Interviewer: A glutamate projects from a helix of our target, the MADF domain-containing protein of Arctia plantaginis, and several residues of an antibody Fv gather around it. Here are the sequences.

Target: MNEELLISLVQKYRELYDLGDPRYHDEQRRMNIWQEIAQILNETPANCKERWKRIRDNYRRAKKLRVTKSGQAATNIKPIRFDKELSFLSPFICNEHNKI

Starting Fv: VH: DVQLVESGGGLVQPGGSRKLSCAASGFEFKLYEMHWVRQAPEMGLEWVAYIFAQGSSSYYGDTVKGRFTISRDNPKNTLFLQMTSLRSEDTAMYYCAREIFIDGGGGYTFDYWGQGTSVTVSS VL: NIMLTQSPSSLAVSAGERVTMSCKSTQSLQSPSNGKTYLAWYQQKPGQSPKLLIYWASKRASGVPDRFTGSGSGTDFTLTINSVQPEDLAVYYCHQDYYDPTFGGGTKLEIK

Structure prediction before any mutation:
């Protein structure tokens, strides 16, 4: 699966990642978006959703690691995969768990 | 160069039907969400309808819902608007518009517009 | 539906002057999550279709001269033209796409 294209397609649809979007909880609209993304990628909606969840969760974990490892361990941390492409997630990753 | 050319407008009686076409060129049409936007004489702009790049879903403004159908033929690089049950309030210049492709989503932001085709609903 | 109110409805200025026009929304267009503001400005010259000038309240579209500046957040927005040129004769529309999309009524700019 072309992961860079998947990321750019998700970024296009703020319903998928912006909790403040008026349609964030519209499940029918979210399903319609995943159907469209899947058709562009020649994949199933389930595979696209699952791959996106993995990419997002890895990015969130990588960002959290850099916050907790400030100081002496920071020099050994590898570059974040897709950091430029995923930068649109930064406002949402830090606040996602405040709603537990 | 990106080019959008609408056609199929004209004079129609109330209750009539009309199908508009938009020929697209200069970009990869099948990757772009496409819109219809209309402008009434001496009035502002009104968003009419939009269709996903692959045609999998479409959405409509409240004033046209149930009467208008947006569709696309990606192999022919053509967007359509089928209008039925036309009313005098539907009299407008109809534009096809390409949704901008930008980081963080453009939504209903349109970077290229056609020249428009005029529809007049008059008895 | 979200109403966008533009003011003034028309104005006339001399070339080289600074112009400011307003757009007000009945609700905030700013995402509480990402801080982005989903307001755009379009220019429509006589006999032409609209052209995108500004998106996200303040980001200039490609090829737009830097004399065009968008500002504001929340509900109050401004388009400024620092040194008006004769080719800036147009109607200017604001547009929101945070909710179901709506356009303002336009501000007509004339050059004396």
């Amino acid at each position: 699966m072309n992961e860079e294209l998947l990321i750019s397609l998700v970024q296009k649809y703020r319903e998928l990642y912006d909790l403040g979007d008026p349609r964030y909880h519209d499940e029918q609209r979210r399903m319609n978006i995943w159907q469209e993304i899947a058709q562009i990628l020649n994949e199933t909606p389930a595979n696209c959703k699952e791959r996106w969840k993995r990419i997002r969760d890895n990015y969130r974990r990588a960002k959290k690691l850099r916050v907790t490892k400030s100081g002496q361990a920071a020099t050994n941390i590898k570059p974040i995969r897709f950091d430029k492409e995923l930068s649109f997630l930064s406002p949402f990753i830090c606040n996602e768990h405040n709603k537990i | 160069d990106v080019q959008l050319v609408e056609s199929g407008g004209g004079l129609v009686q109330p209750g009539g039907s009309r199908k508009l076409s938009c020929a697209a060129s200069g970009f990869e049409f099948k990757l772009y969400e496409m819109h219809w936007v209309r402008q009434a004489p001496e009035m502002g702009l009104e968003w009419v309808a939009y269709i996903f790049a692959q045609g999998s879903s479409s959405y409509y403004g409240d004033t046209v819902k149930g009467r208008f159908t947006i569709s696309r033929d990606n192999p022919k690089n053509t967007l359509f608007l089928q209008m039925t049950s036309l009313r005098s309030e539907d009299t407008a210049m109809y534009y096809c518009a390409r949704e901008i492709f930008i980081d963080g989503g453009g939504g209903y932001t349109f970077d290229y517009w056609g020249q428009g085709t005029s529809v007049t609903v008059s008895s | 539906n979200i109403m966008l109110t533009q003011s003034p409805s028309s104005l006339a200025v001399s070339a080289g002057e600074r112009v400011t026009m307003s757009c007000k929304s009945t609700q905030s267009l700013q995402s509480p999550s990402n801080g982005k503001t989903y307001l755009a400005w379009y220019q429509q010259k006589p006999g032409q279709s609209p052209k995108l000038l500004i998106y996200w309240a303040s980001k200039r579209a490609s090829g737009v001269p830097d004399r065009f500046t968008g500002s504001g957040s929340g509900t109050d927005f401004t388009l400024t033209i620092n040194s008006v040129q004769p080719e800036d004769l147009a109607v200017y529309y604001c547009h929101q796409d945070y909710y179901d999309p709506t356009f303002g009524g336009g501000t007509k700019l004339e050059i004396k």

How does the antibody sit?

Designer: Every structure and every effect on binding we discuss is a computed prediction, not a measurement. Antibody residues are tagged HC for the heavy chain or LC for the light, untagged residues are the target's, and numbering runs sequentially along each chain. That glutamate is E36. HC CDR-H2 lies along its helix, HC CDR-H3 reaches Q11 and K12, and the LC loops meet R14 and the loop from D18 to R23. Each step is compared with the baseline, the best design so far.

Interviewer: What happens with HC F52L, in CDR-H2?

Designer: It scores far below the baseline. The phenylalanine ring nestles among Y13, N32, I33 and E36, whereas leucine keeps only E36. Despite new contacts elsewhere, the smaller side chain probably leaves this patch poorly filled.

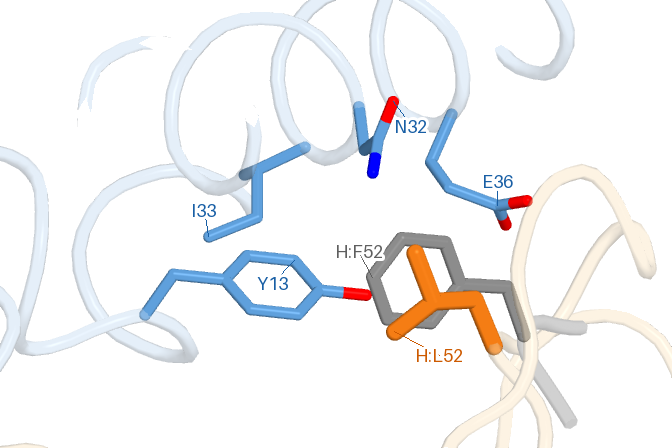
HC F52L beside target Y13, N32, I33 and E36, with the old side chain gray, the new one orange and target residues blue. The close-ups each come from a single predicted structure, whose polar contacts are dashed; the description keeps to bonds found in a majority of the models.

Interviewer: And LC S31R, in CDR-L1?

Designer: That scores below the baseline. Serine hydrogen-bonds to D18. Arginine trades that for a salt bridge with D21 and contact with P22, but brings its positive charge near R14, and LC Y98 loses its backbone bond to R14. Repulsion may outweigh the new salt bridge.

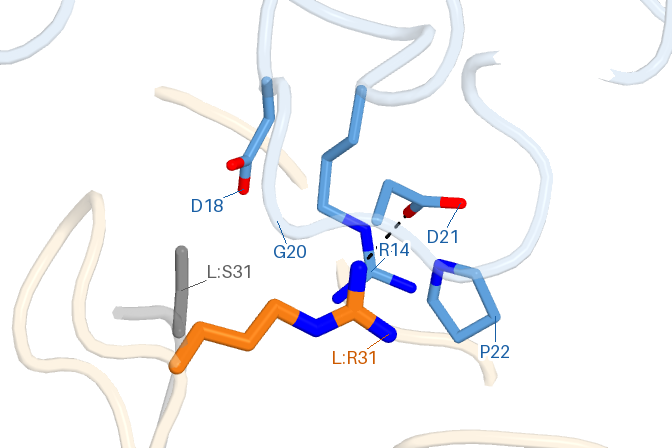
LC S31R with target R14, D18, G20, D21 and P22.

Interviewer: How about HC D103G/LC D97Y?

Designer: The pair scores level with the baseline, so neither is kept. HC 103, in CDR-H3, gives up most of its contact with Q11, and LC 97, in CDR-L3, loses its backbone bond to R14. LC N34 also lets go of D18, P91 and F92. These contacts look dispensable, though the mutations could be offsetting each other.

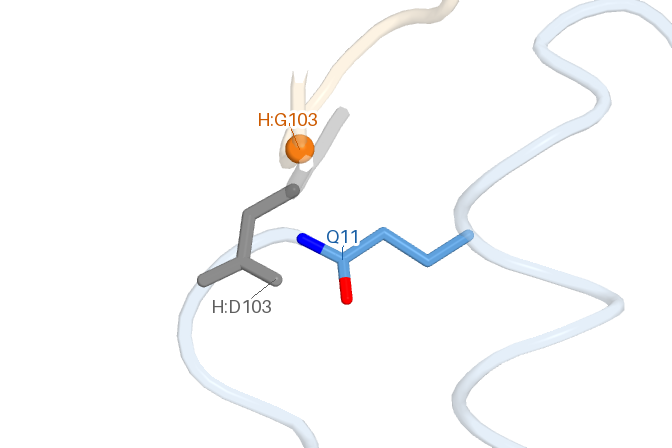
HC D103G with target Q11.

Interviewer: What does HC Y59T do?

Designer: It falls far below the baseline. This CDR-H2 tyrosine lies against R29 and hydrogen-bonds to N32. Threonine also has a hydroxyl, but is too short to do more than graze R29. An aromatic face suits an arginine neighbor, so both the ring and its reach are probably missed.

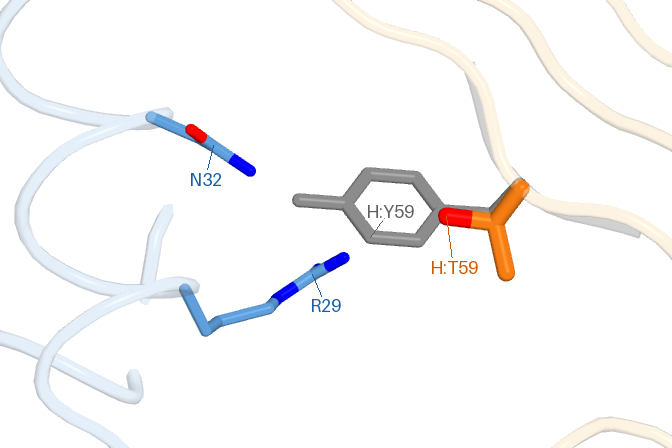
HC Y59T with target R29 and N32.

Interviewer: In the same loop, HC G55K?

Designer: The score is far below the baseline. Glycine and lysine alike only brush E36, with no salt bridge forming. HC S56 and HC S57 gain hydrogen bonds to N32 and HC D103 leaves Q11, which hardly explains such a drop. The turn may need a backbone shape that glycine adopts most easily.

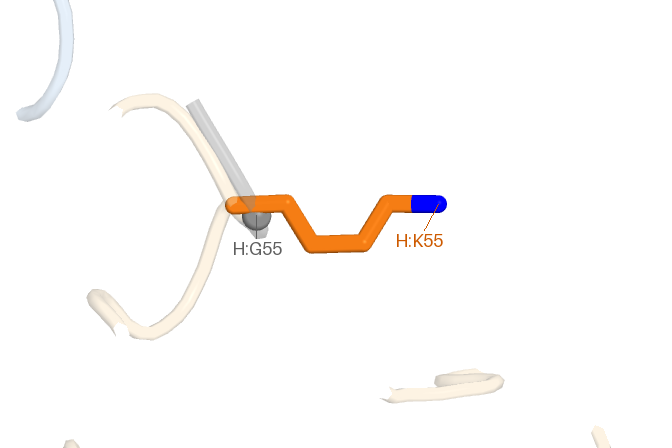
Close-up of HC G55K, with no target residue near enough to be drawn.

Interviewer: What about HC S56V/Y59K?

Designer: Together they score far below the baseline. Valine touches E36 but cannot make serine's hydrogen bond to it, and lysine holds neither R29 nor N32. Losing the tyrosine could be enough, judging by HC Y59T, so valine's share is unclear.

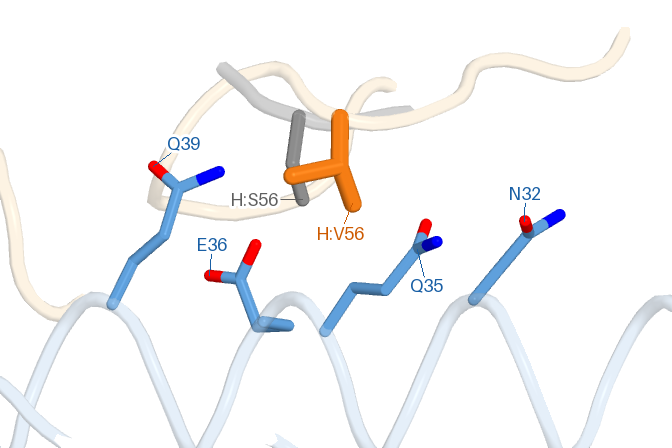
HC S56V with target N32, Q35, E36 and Q39.

Interviewer: Over in CDR-H3, HC G104L?

Designer: It scores about even with the baseline and is set aside. Glycine skims Q11 and Y17, leucine skims only Q11, and HC D103 slips off Q11. There seems to be room here, but little for a hydrophobic side chain to bury itself against.

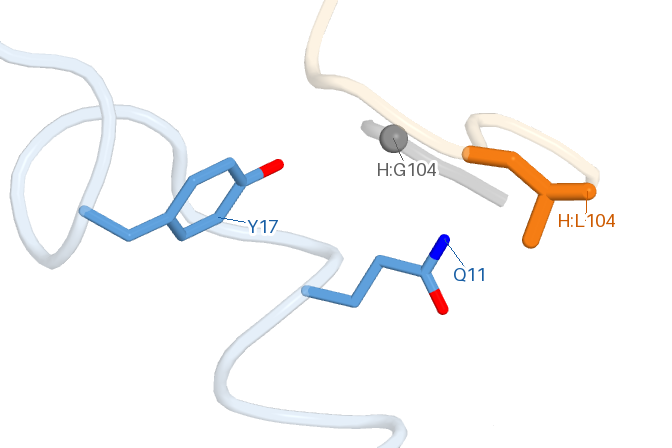
HC G104L with target Q11 and Y17.

Interviewer: How does HC F52K/LC Y98E fare?

Designer: Far below the baseline, and the predicted pose is too uncertain to read new contacts from. The pair removes the HC ring beside I33 and the LC ring against P22, where the CDR-L3 backbone also bonds to R14 and R23. Charged replacements plausibly suit those surfaces poorly, but I cannot divide the blame.

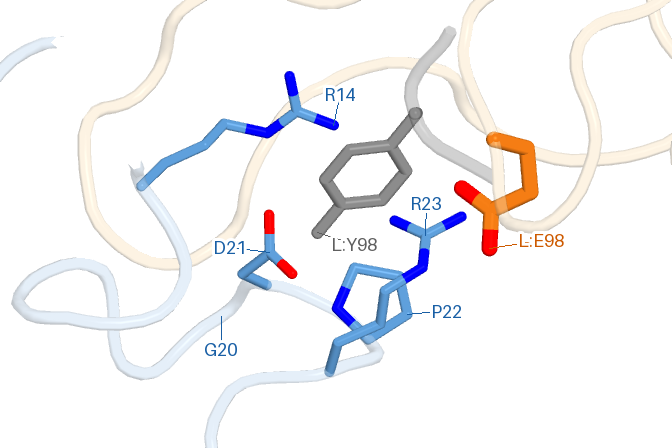
LC Y98E laid onto the earlier design's pose, with target R14, G20, D21, P22 and R23.

Interviewer: And HC Y59R?

Designer: Arginine scores far below the baseline. It has length, but keeps neither the R29 contact nor the N32 bond, and its charge lands near R23. Repulsion may contribute, yet what threonine, lysine and arginine have in common is the loss of tyrosine's hold on R29 and N32.

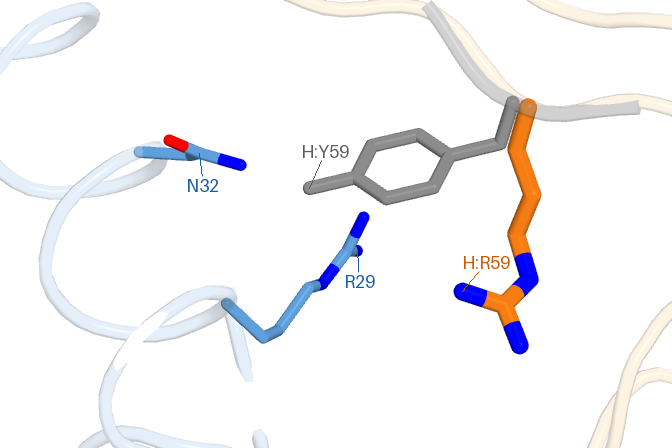
HC Y59R with target R29 and N32.

Interviewer: What comes of HC G106R?

Designer: It scores above the baseline and is carried forward. This CDR-H3 glycine has no lasting contact with the target, while arginine stretches across K12 and Y13. Its charge sits near R29, HC E33 is now close to the like-charged E36, and a few contacts fade, including HC D103 with Q11. I infer that covering the extra surface is worth those costs.

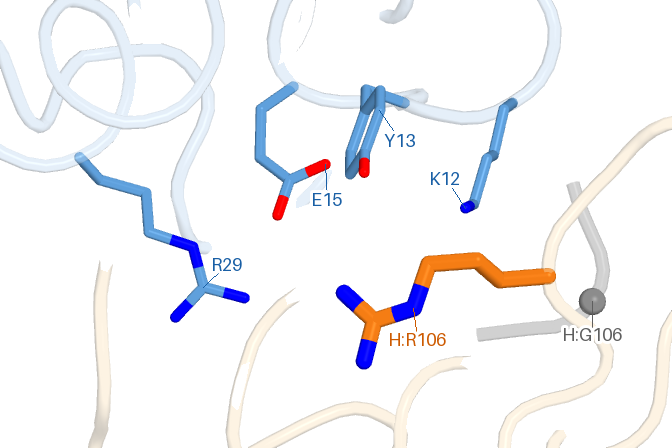
HC G106R with target K12, Y13, E15 and R29.

Interviewer: With that arginine in place, HC G55T?

Designer: The result is below the new baseline. Threonine touches Q35 and bonds to E36 through both backbone and side chain, where glycine hardly makes contact. However, HC S56 loses its own bond to E36. As with lysine, giving this turn a side chain may strain it.

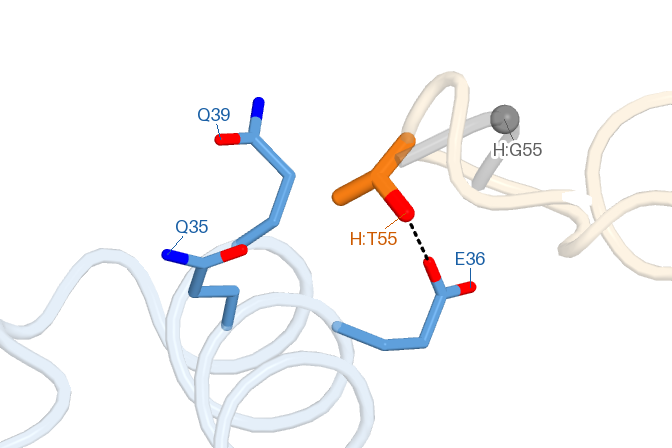
HC G55T with target Q35, E36 and Q39.

Interviewer: What about HC Q54H/F101Y?

Designer: They score on a par with the baseline, which stays as it is. Histidine keeps glutamine's backbone bond to E36 and its contacts with Q39 and I40, though it no longer leans on E36. In CDR-H3, tyrosine retains the ring's contact with K12 and adds a hydrogen bond. HC S56 engages the helix more, while HC R106 leaves K12 and LC Y38 leaves R14, so gains and losses may cancel.

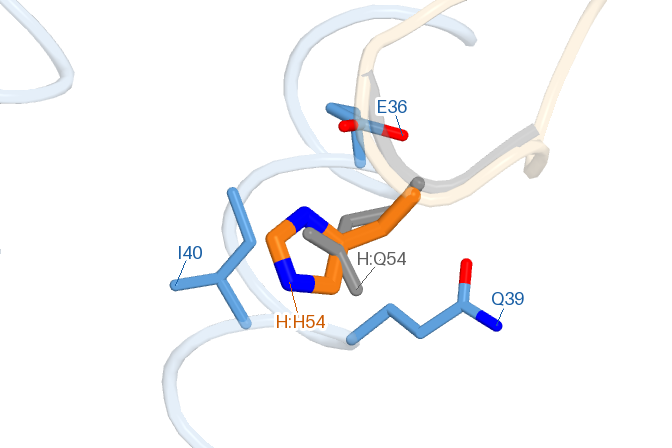
HC Q54H with target E36, Q39 and I40.

Interviewer: And LC S31Y?

Designer: It ties with the baseline, roughly, and is not adopted. Serine by now only grazes D18. Tyrosine rests against R14, D18 and D21 and hydrogen-bonds to R14 and D21, with no predicted benefit. Since a large neutral residue fits, the trouble with arginine here is more likely charge than size.

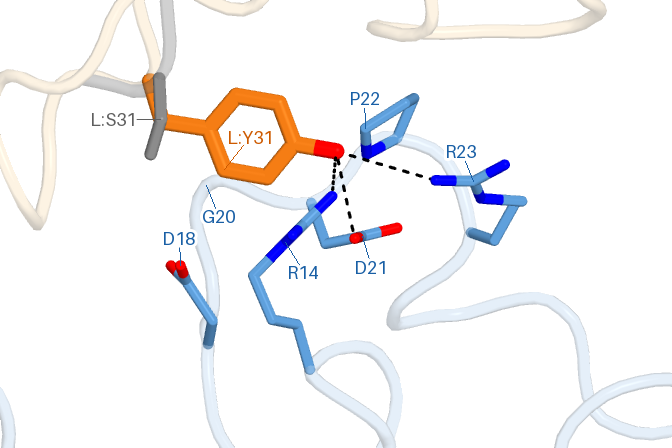
LC S31Y with target R14, D18, G20, D21, P22 and R23.

Interviewer: How does HC F52L/S56P turn out?

Designer: That combination scores far below the baseline. Leucine again keeps E36 while losing Y13, N32 and I33. Proline has no hydroxyl to bond with E36 and drops out of contact. Leucine alone is costly in the starting design, so this says little about proline itself.

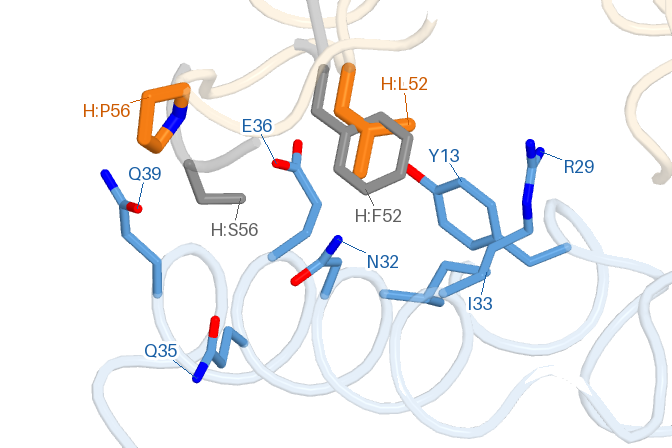
HC F52L/S56P with target Y13, R29, N32, I33, Q35, E36 and Q39.

Interviewer: And HC Y50S/A53P, both in CDR-H2?

Designer: The pair scores above the baseline and takes its place. Serine gives up tyrosine's hydrogen bond to R29. Proline, lacking an amide hydrogen, loses alanine's backbone bond to E36. HC E33 also loses its bonds to K12 and Y13, but escapes its closeness to E36. In return, HC F52 settles against R29, HC S56 rests on E36, and the HC L31 backbone bonds to K12. Perhaps a smaller residue and a stiffer loop allow a better fit, though neither mutation can be credited alone.

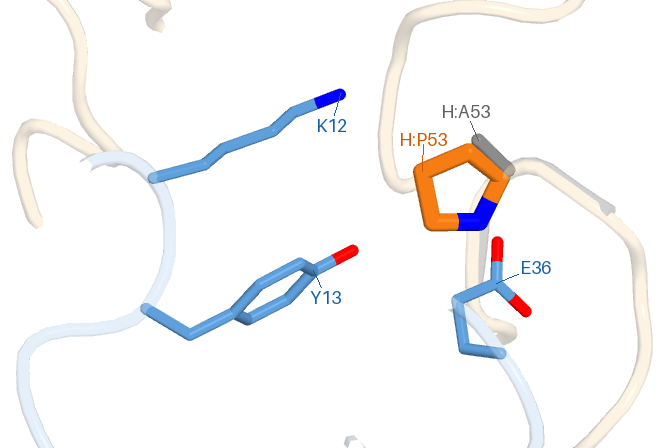
HC A53P with target K12, Y13 and E36.

Interviewer: In that setting, what does HC F52L do?

Designer: It scores below the baseline. The ring now spans R29, N32, I33 and E36, and leucine shrinks that to E36. HC S57 picks up a bond to N32, which apparently cannot stand in for the broad aromatic surface.

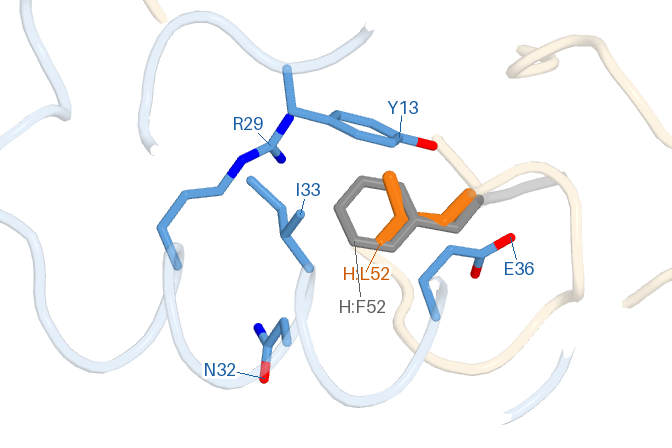
HC F52L with target Y13, R29, N32, I33 and E36.

Interviewer: And HC G55T on this baseline?

Designer: Here it lands far below. Threonine goes well beyond glycine's light touch, meeting Q35 and Q39 and bonding to E36, but HC S56 loses its hold on E36 altogether. With proline nearby, the loop may be even less able to absorb a replacement for glycine.

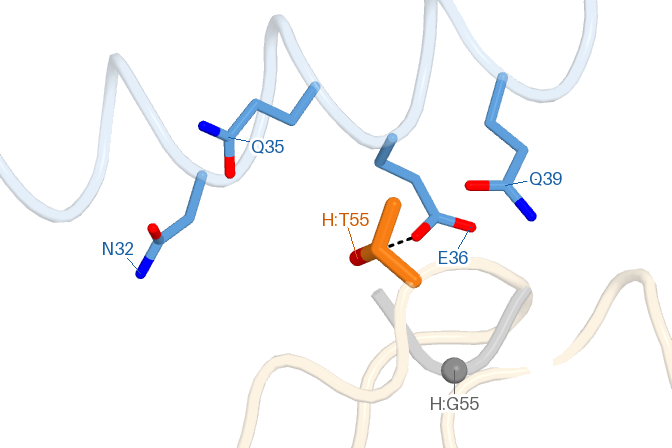
HC G55T with target N32, Q35, E36 and Q39.

Interviewer: What about HC Q54V/S57T?

Designer: They score below the baseline, and the contacts do not really say why. Valine preserves glutamine's backbone bond to E36 and its contacts with E36, Q39 and I40, while threonine touches N32 as serine does. Elsewhere, HC D103 gains a backbone bond to Q11 and LC K36 nears the like-charged R14. Both new residues branch close to the backbone, which might cramp the loop.

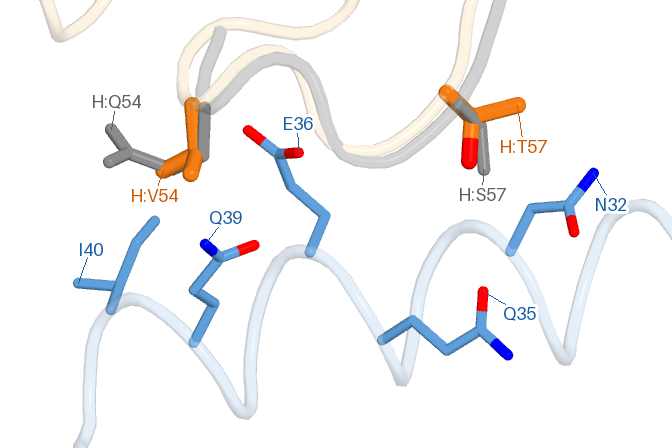
HC Q54V/S57T with target N32, Q35, E36, Q39 and I40.

Interviewer: Which design comes out best overall?

Designer: The one carrying HC Y50S/A53P/G106R. It scores above the start, and its interface is predicted with confidence.

Final Fv: VH: DVQLVESGGGLVQPGGSRKLSCAASGFEFKLYEMHWVRQAPEMGLEWVASIFPQGSSSYYGDTVKGRFTISRDNPKNTLFLQMTSLRSEDTAMYYCAREIFIDGGRGYTFDYWGQGTSVTVSS VL: NIMLTQSPSSLAVSAGERVTMSCKSTQSLQSPSNGKTYLAWYQQKPGQSPKLLIYWASKRASGVPDRFTGSGSGTDFTLTINSVQPEDLAVYYCHQDYYDPTFGGGTKLEIK

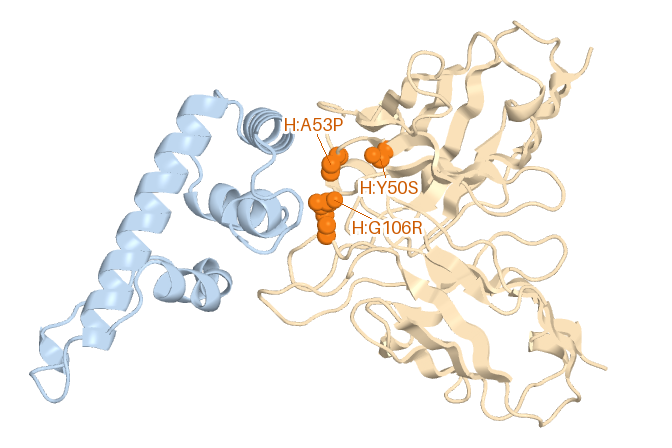
The whole final complex, with the target pale blue, the antibody pale orange and side chains that differ from the start as orange spheres.

Interviewer: So what does this target want from a binder?

Designer: The predictions favor a close fit of CDR-H2 to the surface from R29 to I40. That means phenylalanine at HC 52 over R29, N32, I33 and E36, tyrosine at HC 59 reaching R29 and N32, and glycine at HC 55. Serine at HC 56 supplies a hydroxyl to E36, although its worth is never isolated. Serine at HC 50 and proline at HC 53 are favored as a pair, and so is a long arginine at HC 106, lying against Y13.

Around that core, the model has HC F101 against K12, HC Y108 at R14 and D21, LC Y98 and LC Y99 against P22, and LC D100 in a salt bridge with R23. HC 104 accepts leucine and LC 31 accepts tyrosine, without gain.

The predictions argue against shrinking or charging the aromatics at HC 52 and HC 59, adding a side chain at HC 55, or placing a positive charge at LC 31 beside R14. Extra hydrogen bonds alone are a poor guide here, especially when they displace a neighbor's hold on E36.